Engineer: The target is ribonuclease H from Bacteria candidate phyla.

Target sequence: MTGKAEIYIDGSSRGNPGPGGIGIYIKAGDDEFRISEPIGSVTNNEAEYQALIRALEEAKRLNLDEILIKTDSSLLANQILGNYRIKSRKIVPLYRRVIKLLSNFRYKILLIPREENRIANNLALNASLTSG

Starting nanobody, numbered sequentially along the chain: QVQLQESGGGLVQPGGSLRLSCAASGSIFNLFARGWYRQAPGKQRELVAAILRNGFEVYADSVKGRFTISRDNAKNTVYLQMNSLKPEDTAVYYCTARDSVTGVLYWGQGTQVTVSS

Predicted complex (target, then binder):
């Protein structure tokens, strides 16, 4: 698999807003990458966007060119696909960053059930617990 | 299938302006993003500007404040107004459209923009 990957993301916050974390699980051929990072006080949707941004930055660093992004957030998926307007002032700059990063890839966004996203969920949850 | 036809490129002096146009035809119902990429000699293609179906506009930092993307939905046409052009804007400019269902990014044939004294 040349430059292809599956990327699982989750953003978690304890409260809306509250202490947040991001979880990212990347499968690229035989390689696997895991990222678990605290992100401070955020809303749930902000955490999802920050997870996606960090995942796309990592995909670029890894020189990936075709990515399948898997998320259990219907709101994130529909916003990225252009089905919903972006009204939140906190989300606008994150959305802009995502669209710019996505321009580097052949990509698909796939909405998956939460039970199929356990690794990313656990990484995000663990990160949010360490942020306070 | 989506067909994209660019026009409006050419040679211009530094500080000048050009307006690029891109008409889309074919299976356009699911297009959610229209935009412009450019490729300078020896460099990778990069996003210049995009306009999404929800109205959101995105610009590369290098062109922000100088370039404006717009669209005419009745004509299925997007425009790139390029003002205060610089030699580093010299590139082949490609119009693009992205399908929301398949994720496919369609490309026009490209139009040369040359900014030179």
């Amino acid at each position: 698999m040349t430059g292809k990957a599956e990327i699982y993301i989750d953003g978690s916050s304890r409260g809306n807003p509250g202490p947040g974390g991001i979880g990212i699980y990347i499968k690229a051929g035989d390689d696997e990458f895991r990222i678990s990072e605290p992100i401070g006080s955020v809303t749930n949707n902000e955490a999802e966007y920050q997870a996606l941004i960090r995942a796309l930055e990592e995909a670029k660093r890894l020189n990936l060119d075709e990515i399948l992004i898997k998320t259990d957030s219907s709101l994130l998926a529909n916003q990225i696909l252009g089905n919903y307007r972006i009204k939140s002032r906190k989300i606008v700059p994150l959305y802009r960053r995502v669209i710019k990063l996505l321009s580097n890839f052949r990509y698909k966004i796939l909405l998956i059930p939460r039970e199929e996203n356990r690794i990313a969920n656990n990484l995000a949850l663990n990160a949010s617990l360490t942020s306070g | 299938q989506v067909q994209l036809q660019e026009s409006g490129g050419g040679l211009v002096q530094p500080g000048g302006s050009l307006r690029l146009s891109c008409a889309a035809s074919g299976s356009i119902f699911n297009l959610f993003a229209r935009g412009w990429y450019r490729q300078a000699p020896g460099k990778q293609r990069e996003l210049v500007a995009a306009i999404l179906r929800n109205g959101f506009e995105v610009y590369a930092d290098s062109v922000k404040g100088r370039f404006t993307i717009s669209r005419d939905n009745a004509k299925n046409t997007v425009y790139l107004q390029m003002n205060s052009l610089k030699p580093e804007d010299t590139a082949v400019y490609y119009c693009t459209a992205r399908d929301s269902v398949t994720g496919v990014l369609y490309w026009g044939q490209g139009t040369q923009v040359t900014v030179s004294s």

Analyst: All structures here are predicted, and every binding outcome is computed from them rather than measured.

Engineer: The first trial makes L52M and R53Y in CDR2. L52 rests against target Y95 and I99, while R53 touches target G82 and hydrogen-bonds to N83 and the L81 backbone. What happens?

Analyst: The modelled interaction gets much weaker, with no reliable placement of the nanobody. Losing arginine's hydrogen bonds may contribute, but either mutation could be responsible. The starting design remains the template, the best so far and the basis for the next trial.

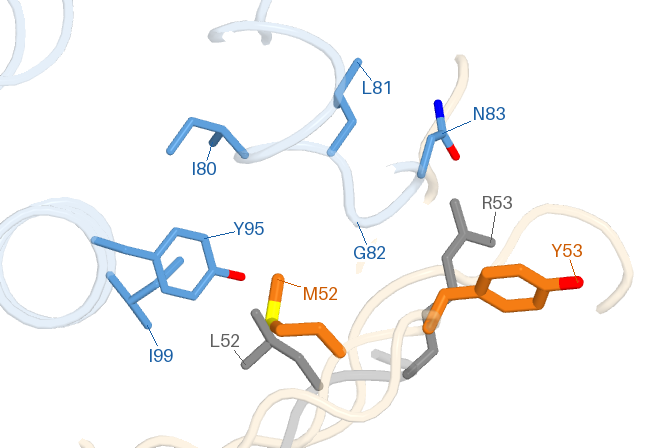
L52M and R53Y, with old side chains gray, new ones orange, and target residues including L81, N83 and Y95 blue. The close-ups each come from a single predicted structure, whose polar contacts are dashed; the description keeps to bonds found in a majority of the models.

Engineer: What about N54L in CDR2? The asparagine contacts target Y84 and R85, hydrogen-bonding to the Y84 backbone and to Y95.

Analyst: It is a far poorer predicted binder, without a dependable pose. Leucine is similar in size, but its side chain cannot form hydrogen bonds, so the amide probably anchors this loop.

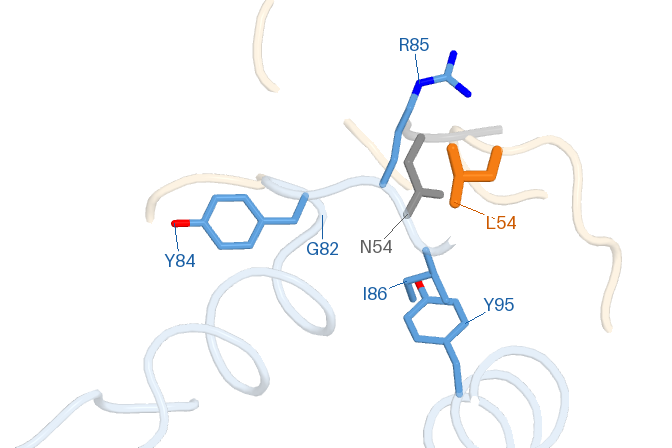
N54L beside target Y84, R85 and Y95.

Engineer: L105K changes a CDR3 leucine with no consistent target contact. Does it matter?

Analyst: The modelled interface improves, and L105K enters the template. The lysine only grazes target S103, while binder R98 gains a hydrogen bond to the target F105 backbone. The benefit may come indirectly from how CDR3 settles.

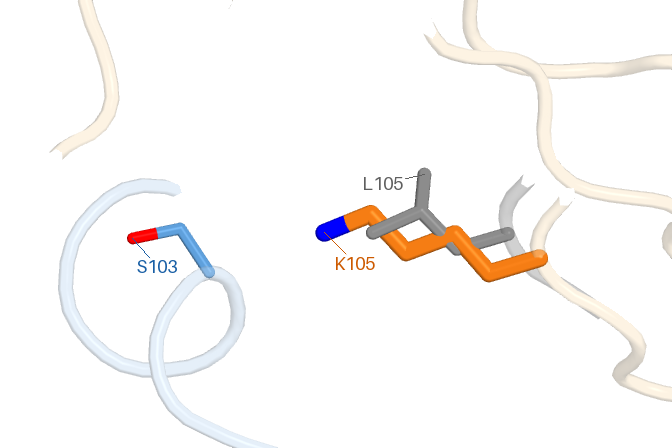
L105K near target S103.

Engineer: In CDR1, F32 lies against target L81. How does F32N fare?

Analyst: Predicted binding is about the same, so the template keeps F32. Asparagine hydrogen-bonds to the target L81 backbone, apparently an even trade for the hydrophobic contact.

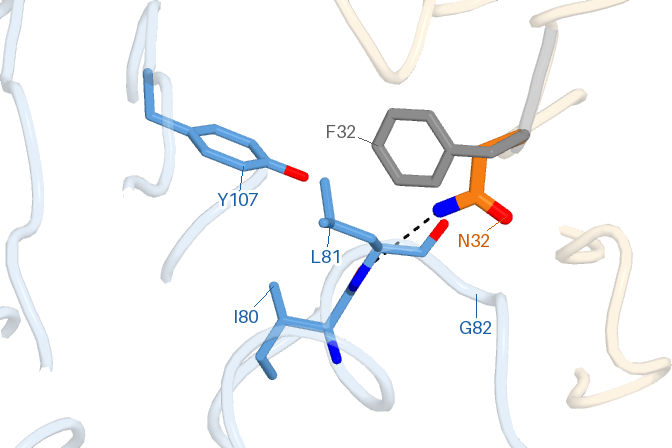
F32N with target I80, L81, G82 and Y107.

Engineer: Suppose F32N comes with A33L in CDR1 and E57T in CDR2, where neither old residue steadily touches the target?

Analyst: The modelled interaction gets stronger, and all three are kept. N32 again bonds to the target L81 backbone, L33 brushes target Y107, and T57 makes no lasting contact. Binder R98 trades its bond to target F105 for bonds to Y107's backbone and side chain, while CDR2 loses contacts with target Y95 and L81. Since F32N alone changes little, the gain presumably needs at least one of its companions.

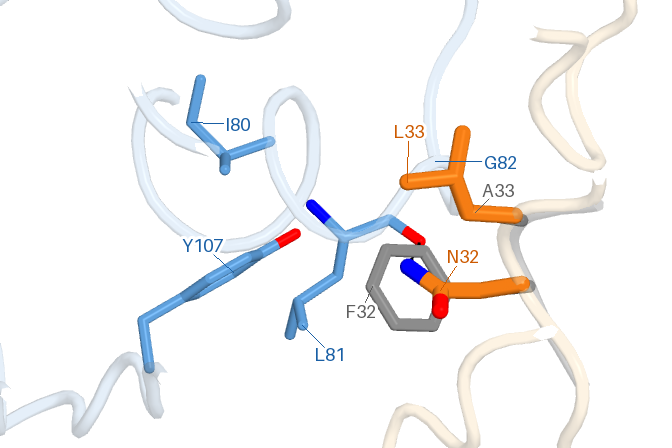
F32N and A33L near target L81 and Y107.

Engineer: Next are R98N and V101E in CDR3. R98 lies against target Y107 and hydrogen-bonds to it, and V101 skims target K108. What is the result?

Analyst: The pair is predicted to stabilize the complex and joins the template. N98 only lightly touches target F105 and Y107, and the E101 backbone hydrogen-bonds to target K108. Binder L33 now sits against target Y107, binder L52 shifts from target I99 to G82 and Y95, and binder N32 loses its bond. A smaller residue at 98 may make room for this arrangement, and glutamate may suit the nearby lysine, but their effects are not separated.

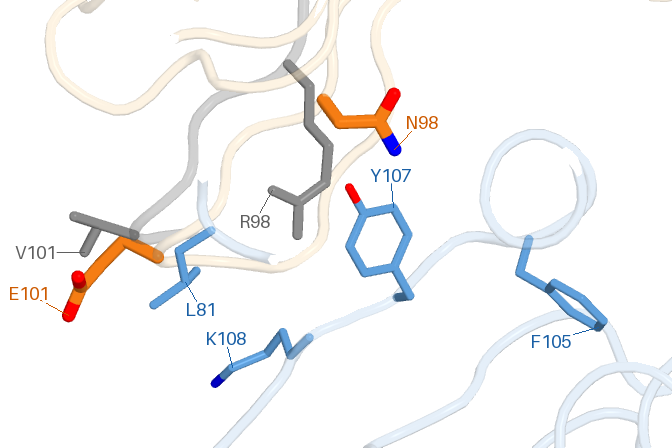
R98N and V101E with target F105, Y107 and K108.

Engineer: Y59 in CDR2 hydrogen-bonds through its backbone to target K100. What does Y59I do?

Analyst: The modelled interaction is essentially unchanged, and the template stays. Isoleucine keeps only a faint contact with target K100, suggesting that the tyrosine ring contributes little.

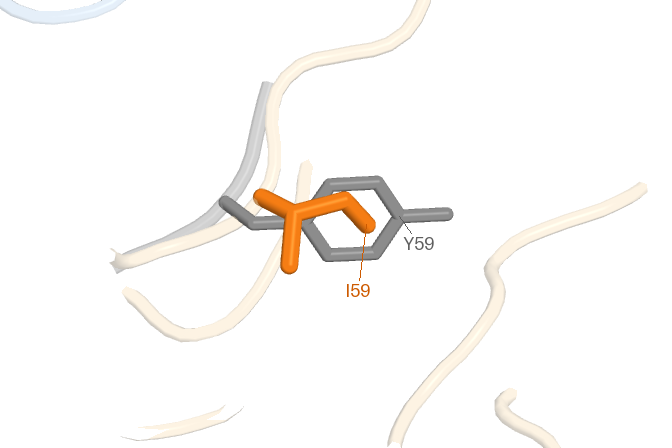
Y59I, with no target residue close enough to be drawn.

Engineer: How about F56L with G103N? F56 in CDR2 nestles against target V92, Y95 and R96, and G103 in CDR3 grazes target R106, Y107 and K108.

Analyst: The modelled interface deteriorates sharply, leaving no trustworthy pose. Leucine may cover the target helix less well than a flat aromatic ring, or CDR3 may need its glycine.

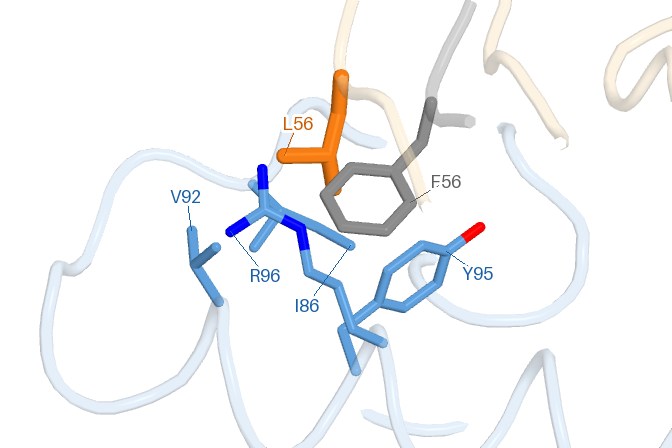
F56L beside target V92, Y95 and R96.

Engineer: N98M replaces the asparagine that lightly touches target F105 and Y107. How does it compare?

Analyst: It is a poorer predicted binder. Methionine lies against target R106 and Y107, and some contacts return elsewhere, but binder L33, L52 and E101 lose their hold on target Y107, G82 and K108, respectively. The longer side chain seems to gain contact at its neighbours' expense.

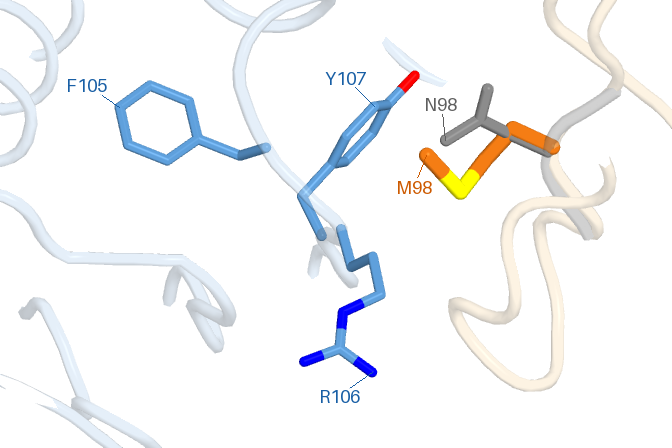
N98M with target F105, R106 and Y107.

Engineer: Now take N32Y, N98P and T102S. All three old residues make only light contact: N32 with target I80, L81 and Y107, N98 with target F105 and Y107, and CDR3's T102 with target K108.

Analyst: Together they weaken the modelled interaction. Y32 contacts target L81 and hydrogen-bonds to Y107, while P98 and S102 remain marginal. Binder L33 again loses its fit against target Y107. Tyrosine might displace it, or proline might reshape CDR3.

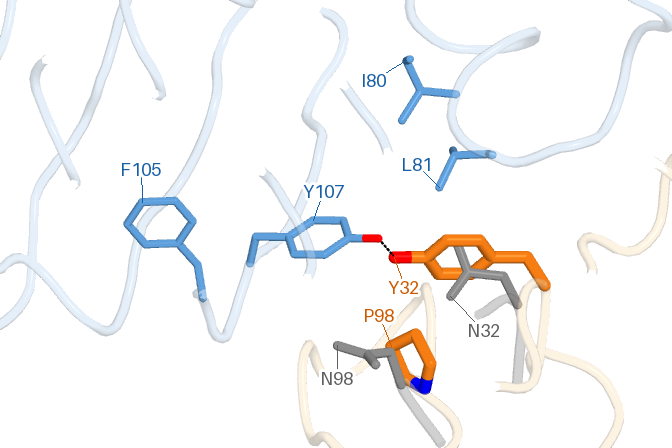
N32Y and N98P near target L81, F105 and Y107.

Engineer: What follows from F56V, E101P and G103S? F56 covers target V92, Y95 and R96, the E101 backbone bonds to target K108, and G103 skims that same target strand.

Analyst: They are predicted to destabilize the complex greatly, and no convincing pose emerges. Valine may be too short to replace the ring, though proline and the loss of glycine could also distort CDR3.

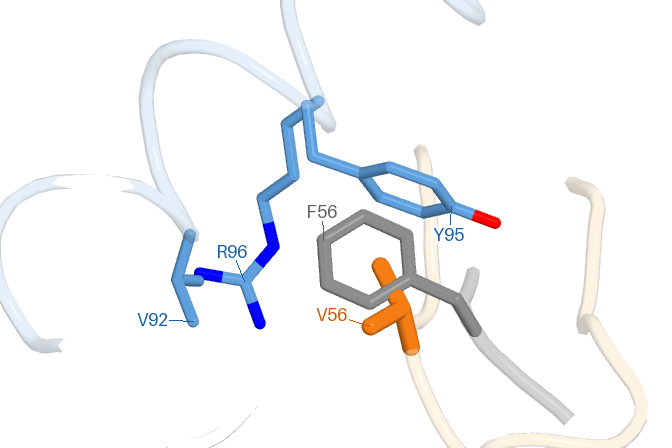
F56V with target V92, Y95 and R96.

Engineer: And F56I with K105R? F56 has those same helix contacts, and K105 in the current template hydrogen-bonds to the target S103 backbone.

Analyst: This is a much poorer predicted binder, again without a reliable placement. K105R preserves the charge, which points suspicion at F56I. Every design with an aliphatic residue at 56 loses its pose, although none changes that position alone.

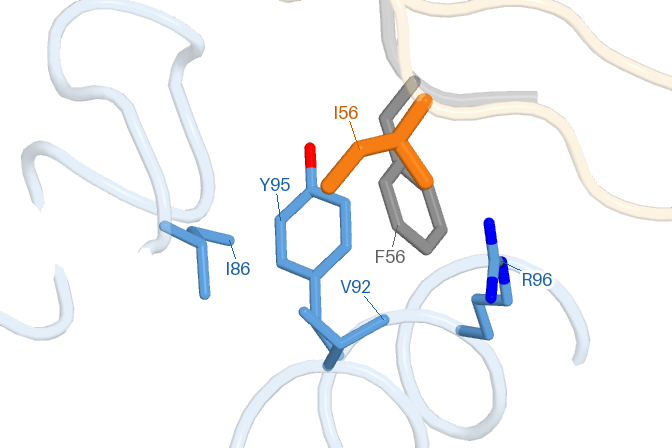
F56I beside target I86, V92, Y95 and R96.

Engineer: Y59K puts a positive charge on the residue whose backbone bonds to target K100. Does that register?

Analyst: Predicted binding holds about level, and the template keeps Y59. Lysine makes the same backbone bond, so side-chain identity appears to matter little here.

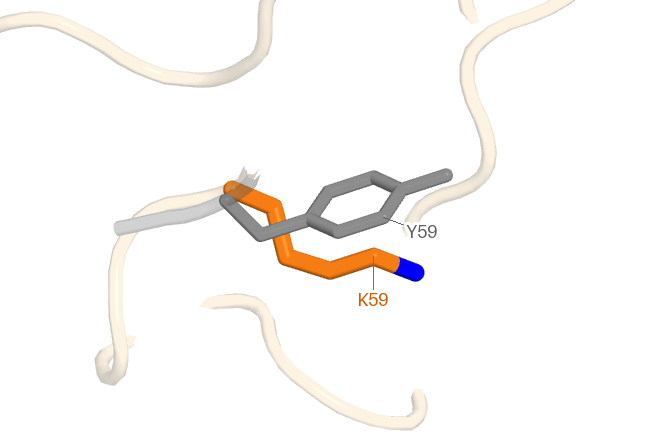
Y59K, with no target residue near enough to show.

Engineer: What about N98D and T102P? N98 brushes target F105 and Y107, and T102 brushes target K108.

Analyst: The modelled interaction becomes far weaker. D98 hardly reaches target Y107, and P102 has no stable contact. Binder L33 loses its packing with target Y107, and binder K105 its bond to target S103. Either the new charge or proline's rigid backbone could unsettle CDR3.

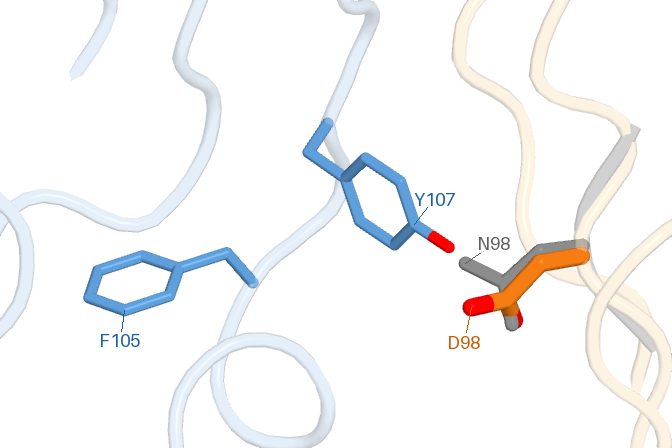
N98D near target F105 and Y107.

Engineer: L33 sits against target Y107, and R53 hydrogen-bonds to target N83. How do L33Y and R53L fare?

Analyst: The modelled interface deteriorates badly. Y33 leaves target Y107 and merely grazes I99 and S103, while L53 contacts target G82 without the N83 bond. Tyrosine may be too bulky, and leucine lacks a polar tip; either could explain the loss.

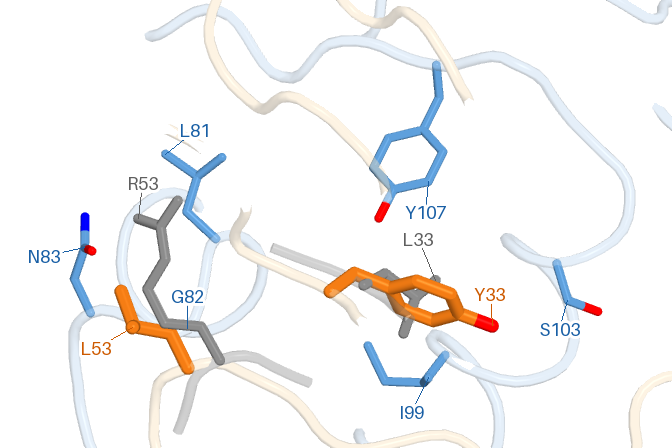
L33Y and R53L with target G82, N83, I99, S103 and Y107.

Engineer: Consider L52F with Y59A. L52 contacts target G82 and Y95, and Y59 has its backbone bond to target K100.

Analyst: The pair is predicted to destabilize the complex severely. F52 meets target I80, Y95 and I99 but loses G82, while A59 keeps the backbone bond. Since position 59 tolerates other changes, extra bulk at 52 is the likelier cause, though the contacts alone do not explain the drop.

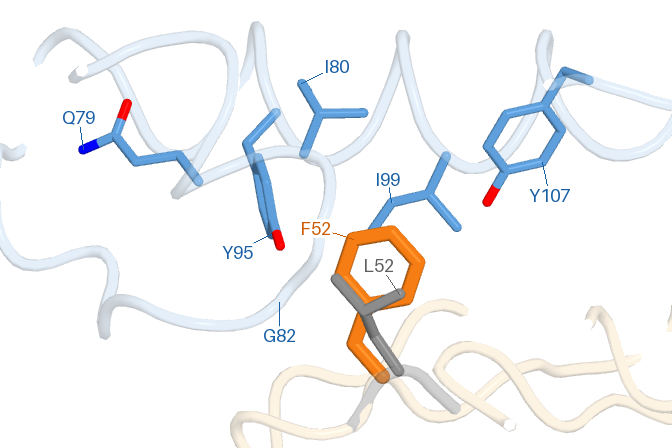
L52F among target I80, G82, Y95 and I99.

Engineer: What does G103D do alone, given the glycine's slight contact with target R106, Y107 and K108?

Analyst: It gives a far poorer predicted binder. Aspartate presses against target E66, Y107 and K108, bringing its negative charge close to that of E66. Repulsion is a plausible cause, perhaps together with crowding or lost glycine flexibility.

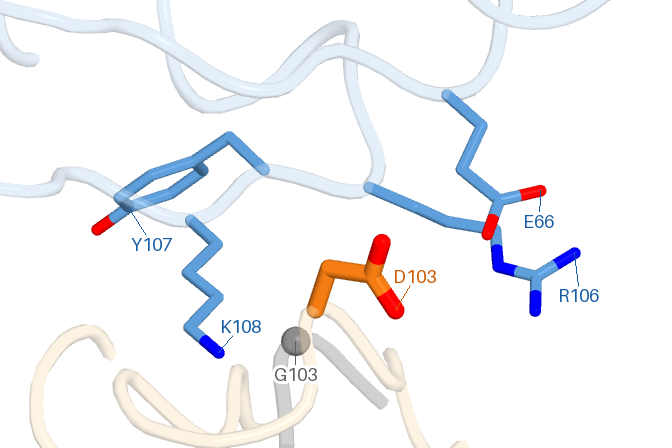
G103D beside target E66, Y107 and K108.

Engineer: And N98Y, which places a ring where asparagine skims target F105 and Y107?

Analyst: The modelled interaction gets much weaker. Tyrosine lies against target Y107 and bonds to its backbone, but binder L33 loses its packing there, and binder L52 loses target G82 and Y95. As with methionine, a larger residue appears to disturb the surrounding fit.

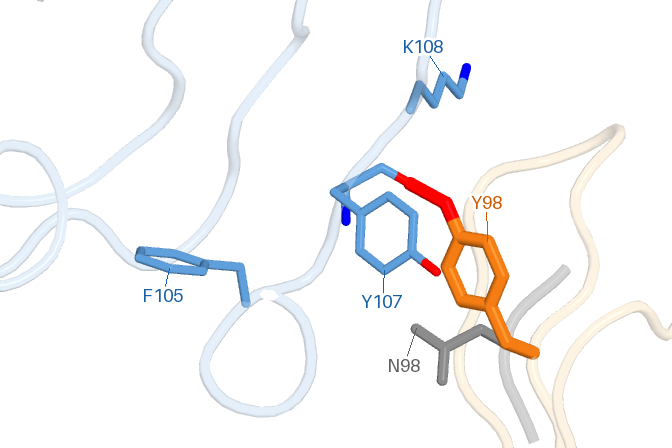
N98Y with target F105, Y107 and K108.

Engineer: Which design is best overall?

Analyst: The template carrying F32N, A33L, E57T, R98N, V101E and L105K. It is a far better predicted binder than the start, with a confidently modelled interface.

Final sequence: QVQLQESGGGLVQPGGSLRLSCAASGSIFNLNLRGWYRQAPGKQRELVAAILRNGFTVYADSVKGRFTISRDNAKNTVYLQMNSLKPEDTAVYYCTANDSETGVKYWGQGTQVTVSS

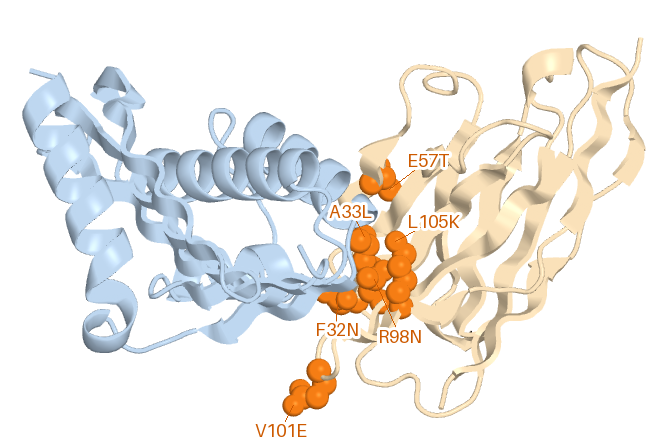
The whole final complex, with the target pale blue, the binder pale orange, and side chains that differ from the start as orange spheres.

Engineer: What does this target want from a binder?

Analyst: The predictions favor keeping CDR2's contact residues: aromatic F56 and hydrophobic V58 along the target's helical surface from V92 to K100, moderately sized L52 against target G82 and Y95, and polar R53 and N54 for hydrogen bonds to target N83, Y84 and Y95. Of these, only N54 is tested alone. In the framework, untested Y37 and L47 meet target S103, and D61 forms a salt bridge with target K100. Binder position 59 appears tolerant, probably because it works through its backbone.

Around the target's Y107 strand, the predictions favor a binder with leucine at 33, small neutral asparagine at 98, glutamate at 101, glycine at 103 and lysine at 105. They disfavor leucine at 54, bulk at 98 and an acid at 103 near target E66. Less certainly, because the mutations come in groups, they also argue against aromatic rings at 33 or 52, losing the ring at 56, and prolines in CDR3.